The binder covers a largely helical surface of 2-aminomuconate deaminase from Mycobacteriaceae. Leucines and alanines give the patch a nonpolar middle, glutamates, an aspartate and lysines lie around them, and a loop runs along one side.

Target sequence: MTISYSSPEVGYLDQTAFKKLGFTQNVWAGDTLYLSGIAPFTGGDPEFVVEGIGSMKEQAAFILDILLKLLEAEGLTYSNLVALTVYVTSSEEFFGVAPLLVEAFGDRAPTQTLVGVSELAHPEQRIEITAIAVRG

The starting design is a 92-residue minibinder with three helices: NAAKKRAKRLIKKMKDLIKRMEDELKSGNLSPKAEKKLRKVLKKLKRLAKRFKKAYKKYKNSSEEVLMAVIEKYRPPFYDLLVEFLAIMAHR

Folding the sequences together gives this model.
């Protein structure tokens, strides 16, 4: 089984931020792609810039856009997604955002687990999404 | 000054998304239905970007509170158009 590592430059975190924080954005294990959780951030060296402050909908739209770019960097699309875990600071707010996921994924939506948490990496962060994809 | 940085970032996001939509239209990889939808969304985004640029120039020397209010008016419509774009890409 081949394992490969990359953090594609897609307008997400600074490349130096991955090194500073000690994680990889995209890791292949054979035909399975594991993606690090995507937060509504850019930058990260020295500081994160939080995108969509005040709106989980805007944060989710940003995350879905970054997710698409990360998948495209691997030659994949949303249809290659098999699993999402969605971490939110308010489940009630998320149900108002869920139609965005329906619109983006359509009939080939991945599995989804929704987890309500007391906090995420930044006080202004309302949502984070992890994903697993497979080569088609 | 923070509001100016946020406004400039939103302008850049609009420009980058416009370019990305234009590149997709040139790619030849869109169905006729997807192409028609994308041309409509692109037109709306270009109008939104033009209006926001004009508003920024008008209010850039105003208070942080006033400039942030301008940004908040244009940020939600931008993200609505981003969602429309992502949906087109998912079904292209």
């Amino acid at each position: 089984m081949t394992i490969s590592y990359s953090s594609p430059e897609v307008g997400y975190l600074d490349q130096t931020a991955f090194k500073k924080l000690g994680f990889t954005q995209n890791v292949w294990a054979g035909d399975t792609l594991y993606l690090s959780g995507i937060a509504p951030f850019t930058g990260g060296d020295p500081e994160f810039v939080v995108e969509g402050i005040g709106s989980m909908k805007e944060q989710a739209a940003f995350i879905l856009d970054i997710l698409l770019k990360l998948l495209e960097a691997e030659g994949l699309t949303y249809s290659n997604l098999v699993a999402l875990t969605v971490y939110v600071t308010s489940s009630e707010e998320f149900f108002g955002v869920a139609p965005l996921l329906v619109e983006a994924f359509g009939d080939r939506a991945p599995t989804q687990t929704l987890v309500g948490v007391s906090e995420l990496a930044h006080p202004e962060q309302r949502i984070e999404i992890t994903a697993i994809a497979v080569r088609g | 000054n923070a509001a100016k940085k946020r406004a400039k970032r939103l302008i850049k996001k609009m420009k980058d998304l416009i370019k990305r939509m234009e590149d997709e239209l040139k790619s030849g990889n869109l169905s006729p239905k997807a192409e028609k939808k994308l041309r409509k969304v692109l037109k709306k985004l270009k109008r939104l970007a033009k209006r926001f640029k004009k508003a920024y120039k008008k209010y850039k020397n105003s208070s942080e509170e006033v400039l942030m209010a301008v940004i908040e008016k244009y940020r939600p419509p931008f993200y609505d158009l981003l969602v429309e774009f992502l949906a087109i890409m998912a079904h292209r």

All structures and binding effects here are computed, not measured, and may be mistaken.

Helix 3 of the binder supplies most of the starting interface. Its L82, V83, L86, A87, M89 and A90 lie against target A61, L64, D65, L68, Y78, L100 and E103, while its R75 and D80 form salt bridges with target E58 and K57. From helix 1, K13 pairs with target E51 and R20 with target D65. Every swap is in the binder, and each mutant is built on and compared with the current lead, initially this design.

## Mutant 1

With R20K, R75A, Y79R and V83R, computed binding goes down sharply. No reliable pose emerges, so only the old contacts can be read. Alanine cannot replace R75's salt bridge to target E58 or its hydrogen bond to the backbone of target I53. Arginines also arrive where Y79 lay against target E58 and V83 against target L100. Any of these could hurt, as could shortening R20, and the starting design stays.

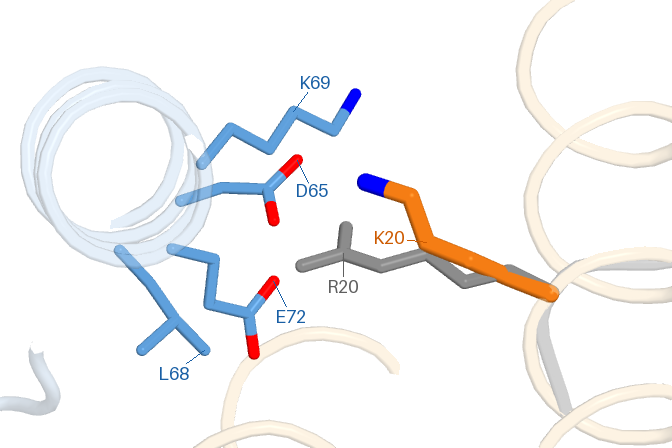
R20K, with the mutant laid onto the earlier pose near target D65, L68, K69 and E72; the old side chain is gray, the new one orange and target residues blue. Throughout, dashed lines are the polar contacts of just the one model drawn; some don't hold up in repeat predictions, and the text doesn't count them.

## Mutant 2

V83I alone is predicted to bind more tightly. Valine at this helix 3 position touches target L100, and isoleucine keeps that contact while also reaching target K57 and A61. One extra carbon probably fills spare room in a nonpolar hollow without altering the side chain's branched, oily character. This mutant becomes the current lead.

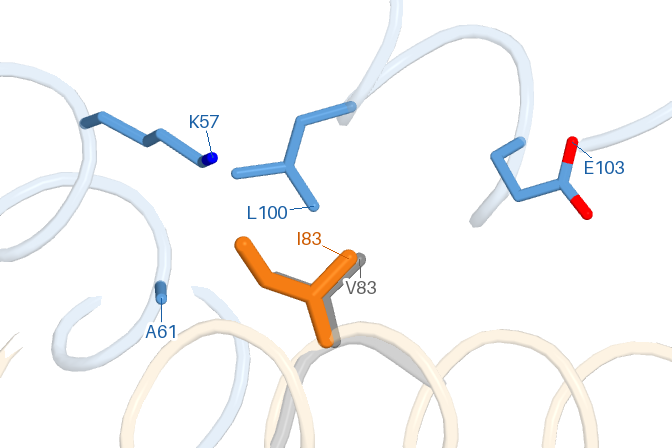
V83I among target K57, A61, L100 and E103.

## Mutant 3

The combination of R20K, R75Y, I83W and A87K scores far below the current lead. Some contacts are gained: W83 extends to target A60 and L64, and K87 forms a salt bridge with target E103. However, K20 trades target D65 for target E72, and Y75 only grazes target E58, with the arginine's polar bonds gone. Those losses, or crowding by tryptophan, may outweigh the added contact.

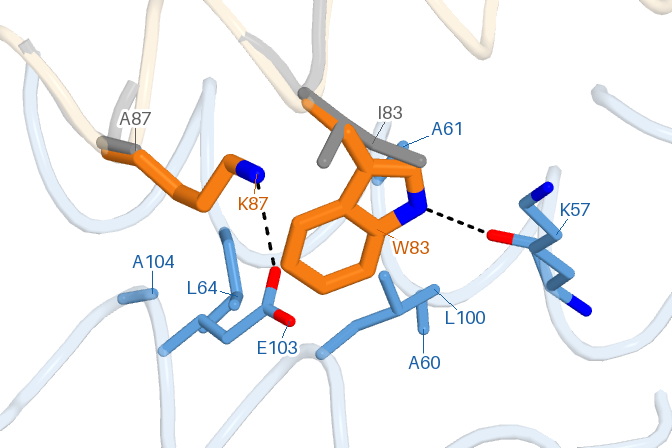
I83W and A87K with target K57, A60, A61, L64, L100 and E103.

## Mutant 4

Predicted affinity falls steeply with R75K, A87G and A90L, all in helix 3. K75 preserves the bonds to target I53 and E58, and L90 adds target F105 to the alanine's contacts with target Y78 and A104. The visible loss is at G87, which leaves target E103. Glycine may loosen the helix, or leucine may be too bulky at its end, but this mutant cannot separate the causes.

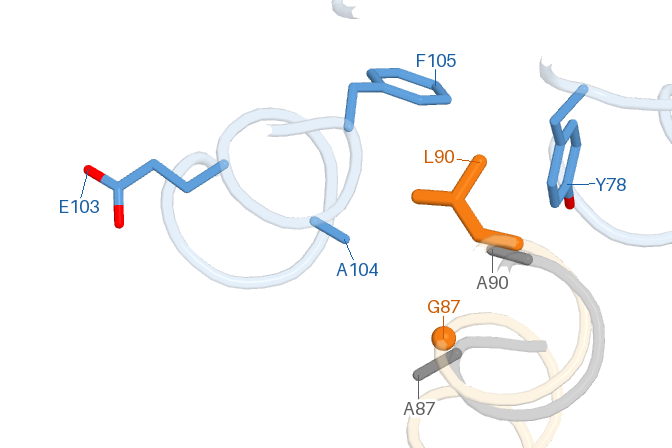
A90L and A87G beside target Y78, E103, A104 and F105.

## Mutant 5

Y79L, D80Y, I83W and H91R give a design that is far inferior by the score. Its placement on the target is uncertain. Tyrosine lacks the charge that paired D80 with target K57, leucine removes the ring that lay on target E58, and tryptophan needs much more room than I83. Disturbing these helix 3 neighbours together plausibly unseats the helix.

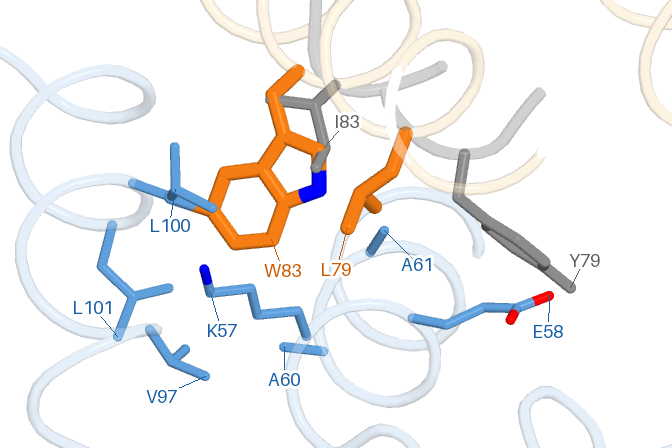
I83W and Y79L near target K57, E58, A61 and L100.

## Mutant 6

R39K, R51K and F85Y leave computed binding about the same. The first two sit in helix 2 and the third in helix 3, and none holds a lasting contact with the target before or after. A salt bridge between binder R9 and target E51 disappears at no evident cost. The swaps are not kept.

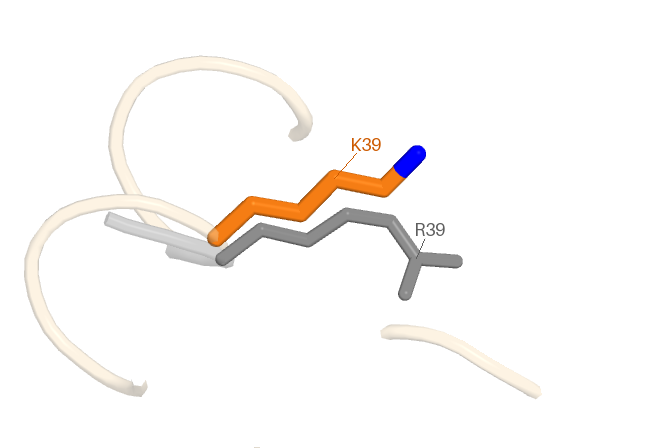
R39K, with no target residue close enough to be drawn.

## Mutant 7

On its own, I83K is predicted to bind far more weakly. Isoleucine fitted between target K57, A61 and L100, whereas the lysine mutant has no dependable pose. The likely cause is a positive charge pushed into a nonpolar site, next to the target's own positive K57. The arginine in mutant 1 may have had the same difficulty.

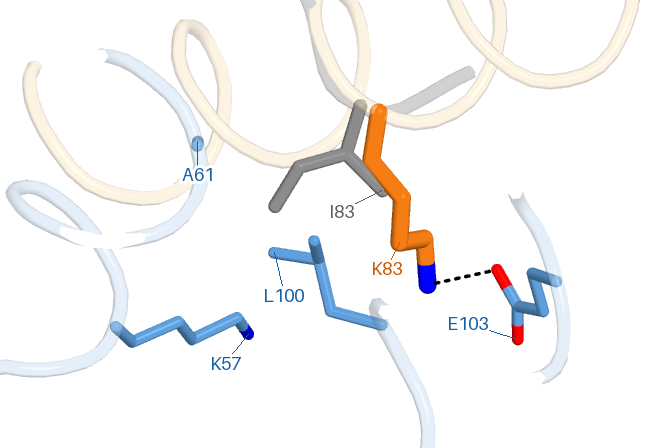
I83K with target K57, A61, L100 and E103.

## Mutant 8

Computed binding goes up with R9S, S27A, A90G and H91N. In the binder's tail, H91 only brushed target E103 and G106, while N91 hydrogen-bonds to the backbone of target E103. G90 eases away from target Y78 and A104, perhaps letting the tail settle into that bond. In helix 1, S9 gives up the salt bridge to target E51, and position 27 stays off the interface. No single swap can be credited, and all four pass into the current lead.

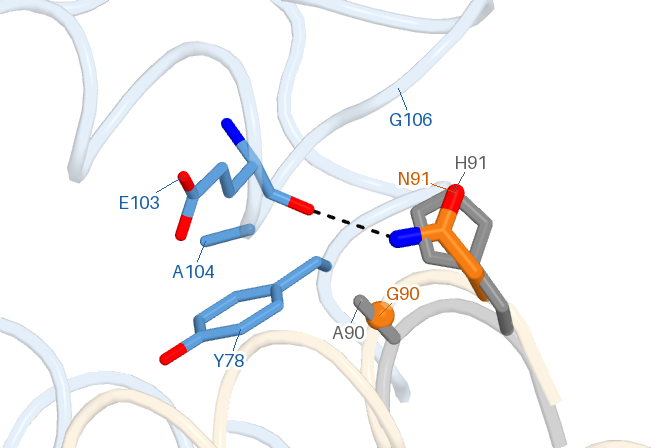
A90G and H91N near target Y78, E103, A104 and G106.

## Mutant 9

R6K, R20I and M89E send predicted affinity far down. K6 loses the hydrogen bond to the backbone of target V50, and I20 loses the salt bridge to target D65. E89 still lies on target L68 but brings a negative charge close to target E72. Binder Y79 also parts from target F62. Lost polar bonds and new repulsion probably add together.

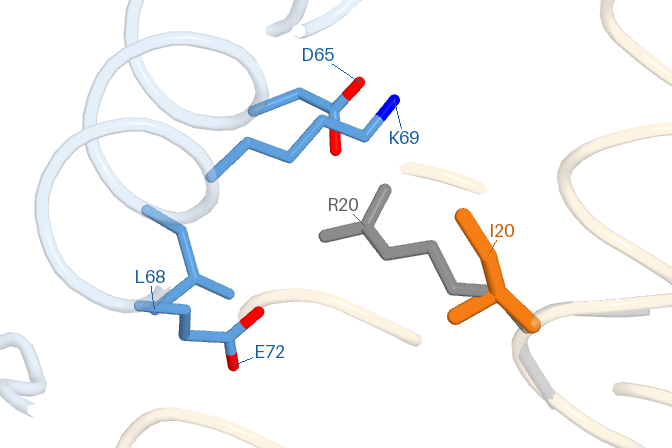
R20I facing target D65, L68, K69 and E72.

## Mutant 10

N29E scores about level with the current lead. Neither side chain at this binder loop position engages the target steadily, so the added charge presumably stays in solvent. The current lead retains N29.

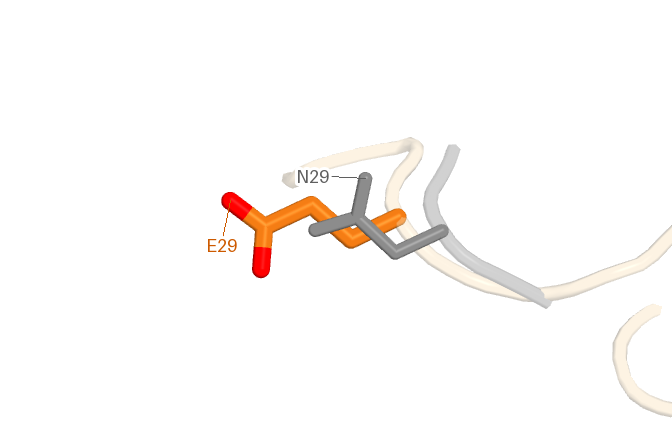
N29E, with no target residue within drawing range.

## Mutant 11

Predicted affinity is essentially unchanged by K13A. The swap removes helix 1's salt bridge to target E51, and alanine makes no contact in its place. An exposed ion pair often contributes little because water competes for both partners, which may be the case at this target loop. K13 stays in the current lead.

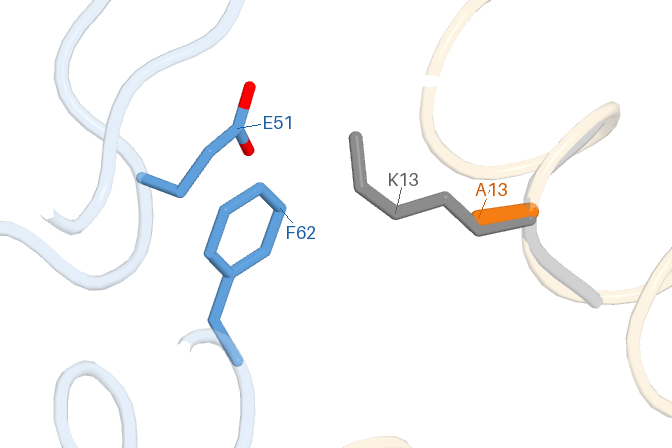
K13A near target E51 and F62.

## Mutant 12

The single swap R20W is inferior by the score. Tryptophan rests on target L68 and K69 and removes the like-charge approach to that lysine, but it cannot form the salt bridge with target D65. Here, unlike at binder position 13, the charged side chain appears to matter, and added nonpolar contact does not make up for it.

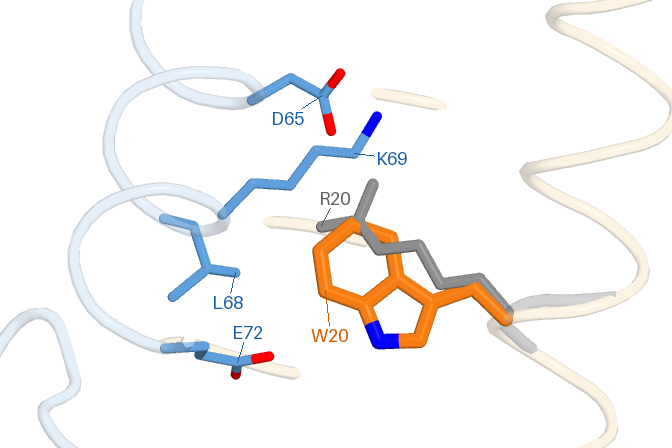
R20W against target D65, L68, K69 and E72.

## Mutant 13

Together, P76N, L86I and R92N are predicted to bind much more weakly. L86 reached target L64, whereas I86 meets target A61 and A104 while keeping target D65. Binder Y79 loses target F62. Positions 76 and 92 had only glancing contacts to begin with, so suspicion falls on I86, whose branch near the backbone may shift helix 3, although it is not tested alone.

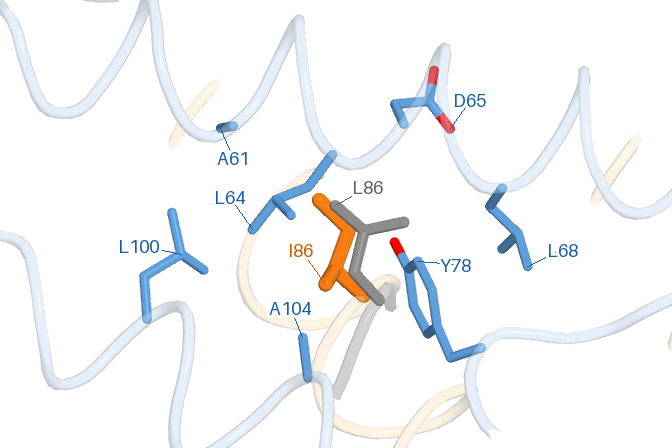
L86I among target A61, L64, D65, L68 and A104.

## Mutant 14

A large fall in computed binding follows P76V, L82W and G90F. W82 exchanges target A61 for F62 and hydrogen-bonds to target D65, and F90 spreads over target Y78, A104 and F105. Meanwhile V76 is out of contact, and binder Y79 and L86 lose target F62 and L64 respectively. The new rings may prop helix 3 away from its earlier seat.

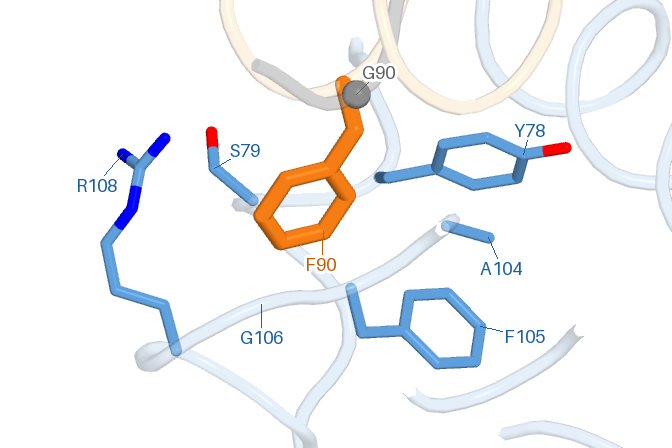
G90F beside target Y78, A104, F105 and G106.

## Mutant 15

R75K, Y79R and L86V score far below the current lead. The complex cannot be modelled with confidence, so the new contacts are unknown. Y79 had laid its ring against target E58 and F62, and L86 had reached target L64 and D65. Arginine is probably a poor substitute for that ring, and valine may be too short, while lysine's share at position 75 is unresolved.

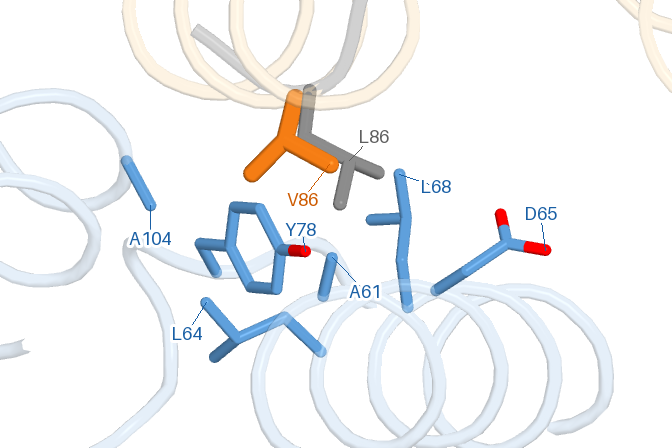
L86V with target A61, L64, D65 and L68.

## Mutant 16

With I71V, E72L and R92P, predicted affinity rises. None of the new residues makes a steady contact, and P92 drops the arginine's faint touch on target E72 and T77. The visible gain is at binder R75, which now also lies against target G52 and E58. The swaps at binder positions 71 and 72, about a helical turn away, may reposition it, but the contacts do not establish the cause. All three swaps join the current lead.

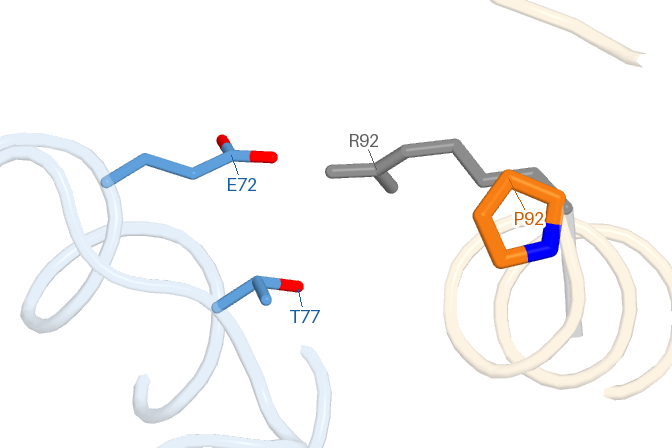
R92P near target E72 and T77.

## Mutant 17

The mutant carrying K13H, P76Y and A87Y is predicted to bind far more weakly. H13 hydrogen-bonds to target E51, Y76 leans on target E58, and Y87 covers target L100 as well as E103. Binder D16 even gains a salt bridge to target K69. Yet R75 no longer lies against target E58, and D80 loses its pairing with target K57, suggesting that the tyrosines displace more useful interactions.

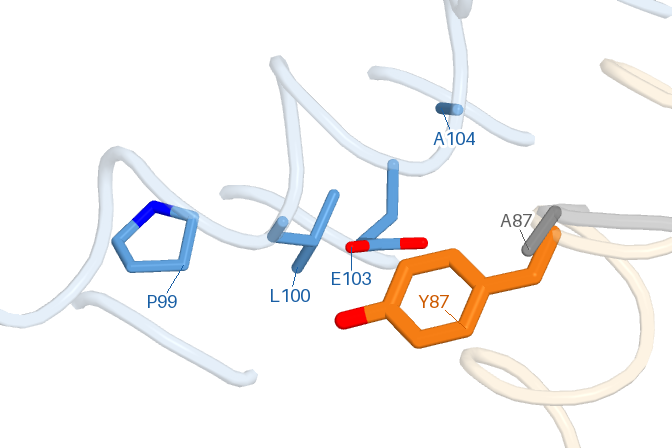
A87Y with target P99, L100, E103 and A104.

## Mutant 18

Computed binding drops a long way with R75T, D80R, I83Y and M89W. T75 loses the arginine's hold on target G52 and I53 and scarcely reaches target E58. R80 reverses the charge that paired with target K57, and Y83 loses target A61. W89 adds target Y78, and G90 forms backbone hydrogen bonds with target E103 and A104 as N91 loses its own. These gains apparently cannot offset the damage earlier in helix 3, and the current lead stands.

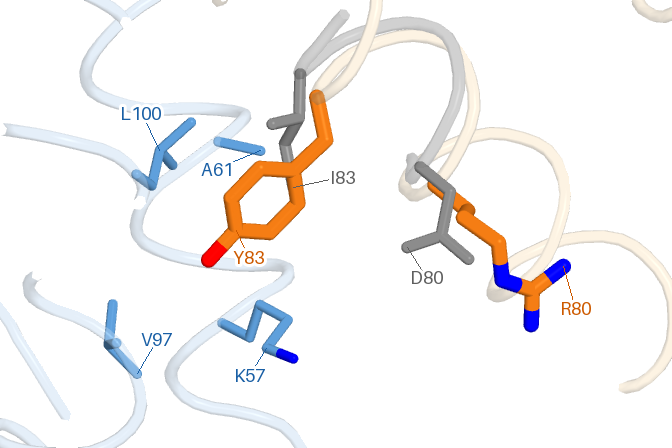
I83Y and D80R near target K57, A61, V97 and L100.

## What the predictions favor

Mutant 16 is the best design overall, scoring far above the start with a confidently predicted interface. It carries R9S, S27A, I71V, E72L, V83I, A90G, H91N and R92P.

Final sequence: NAAKKRAKSLIKKMKDLIKRMEDELKAGNLSPKAEKKLRKVLKKLKRLAKRFKKAYKKYKNSSEEVLMAVVLKYRPPFYDLLIEFLAIMGNP

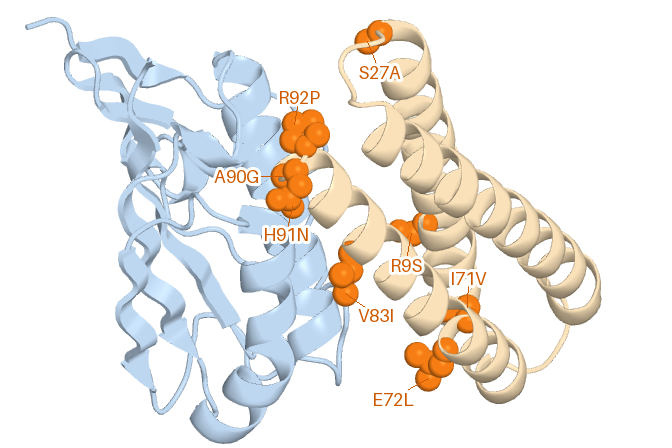
The final complex, with the target pale blue, the binder pale orange and side chains that differ from the start as orange spheres.

The predictions favor a helix that meets the target's nonpolar middle with medium-sized aliphatic side chains. The clearest evidence is at binder position 83, where isoleucine scores above valine and lysine scores far below isoleucine. Binder L82, L86 and M89 continue this strip across target A61, L64 and L68, and Y79 supplies a ring for target E58 and F62.

Around the strip, the favored binder has R20 for target D65, D80 for target K57, and R75 for target E58 and the adjoining loop backbone. It stays small at positions 87 and 90, and offers hydrogen bonds from R6 and N91 to the backbones of target V50 and E103. Of these, only R20 is tested alone, so the other preferences are tentative. Pairing with target E51 looks dispensable, and binder positions 29, 39, 51 and 85 tolerate the swaps tried.

The predictions argue against a positive charge at binder position 83 and, less directly, against an acid at 89, replacing R75, or adding large rings along the contact face of helix 3, where new contacts repeatedly come at the expense of existing ones.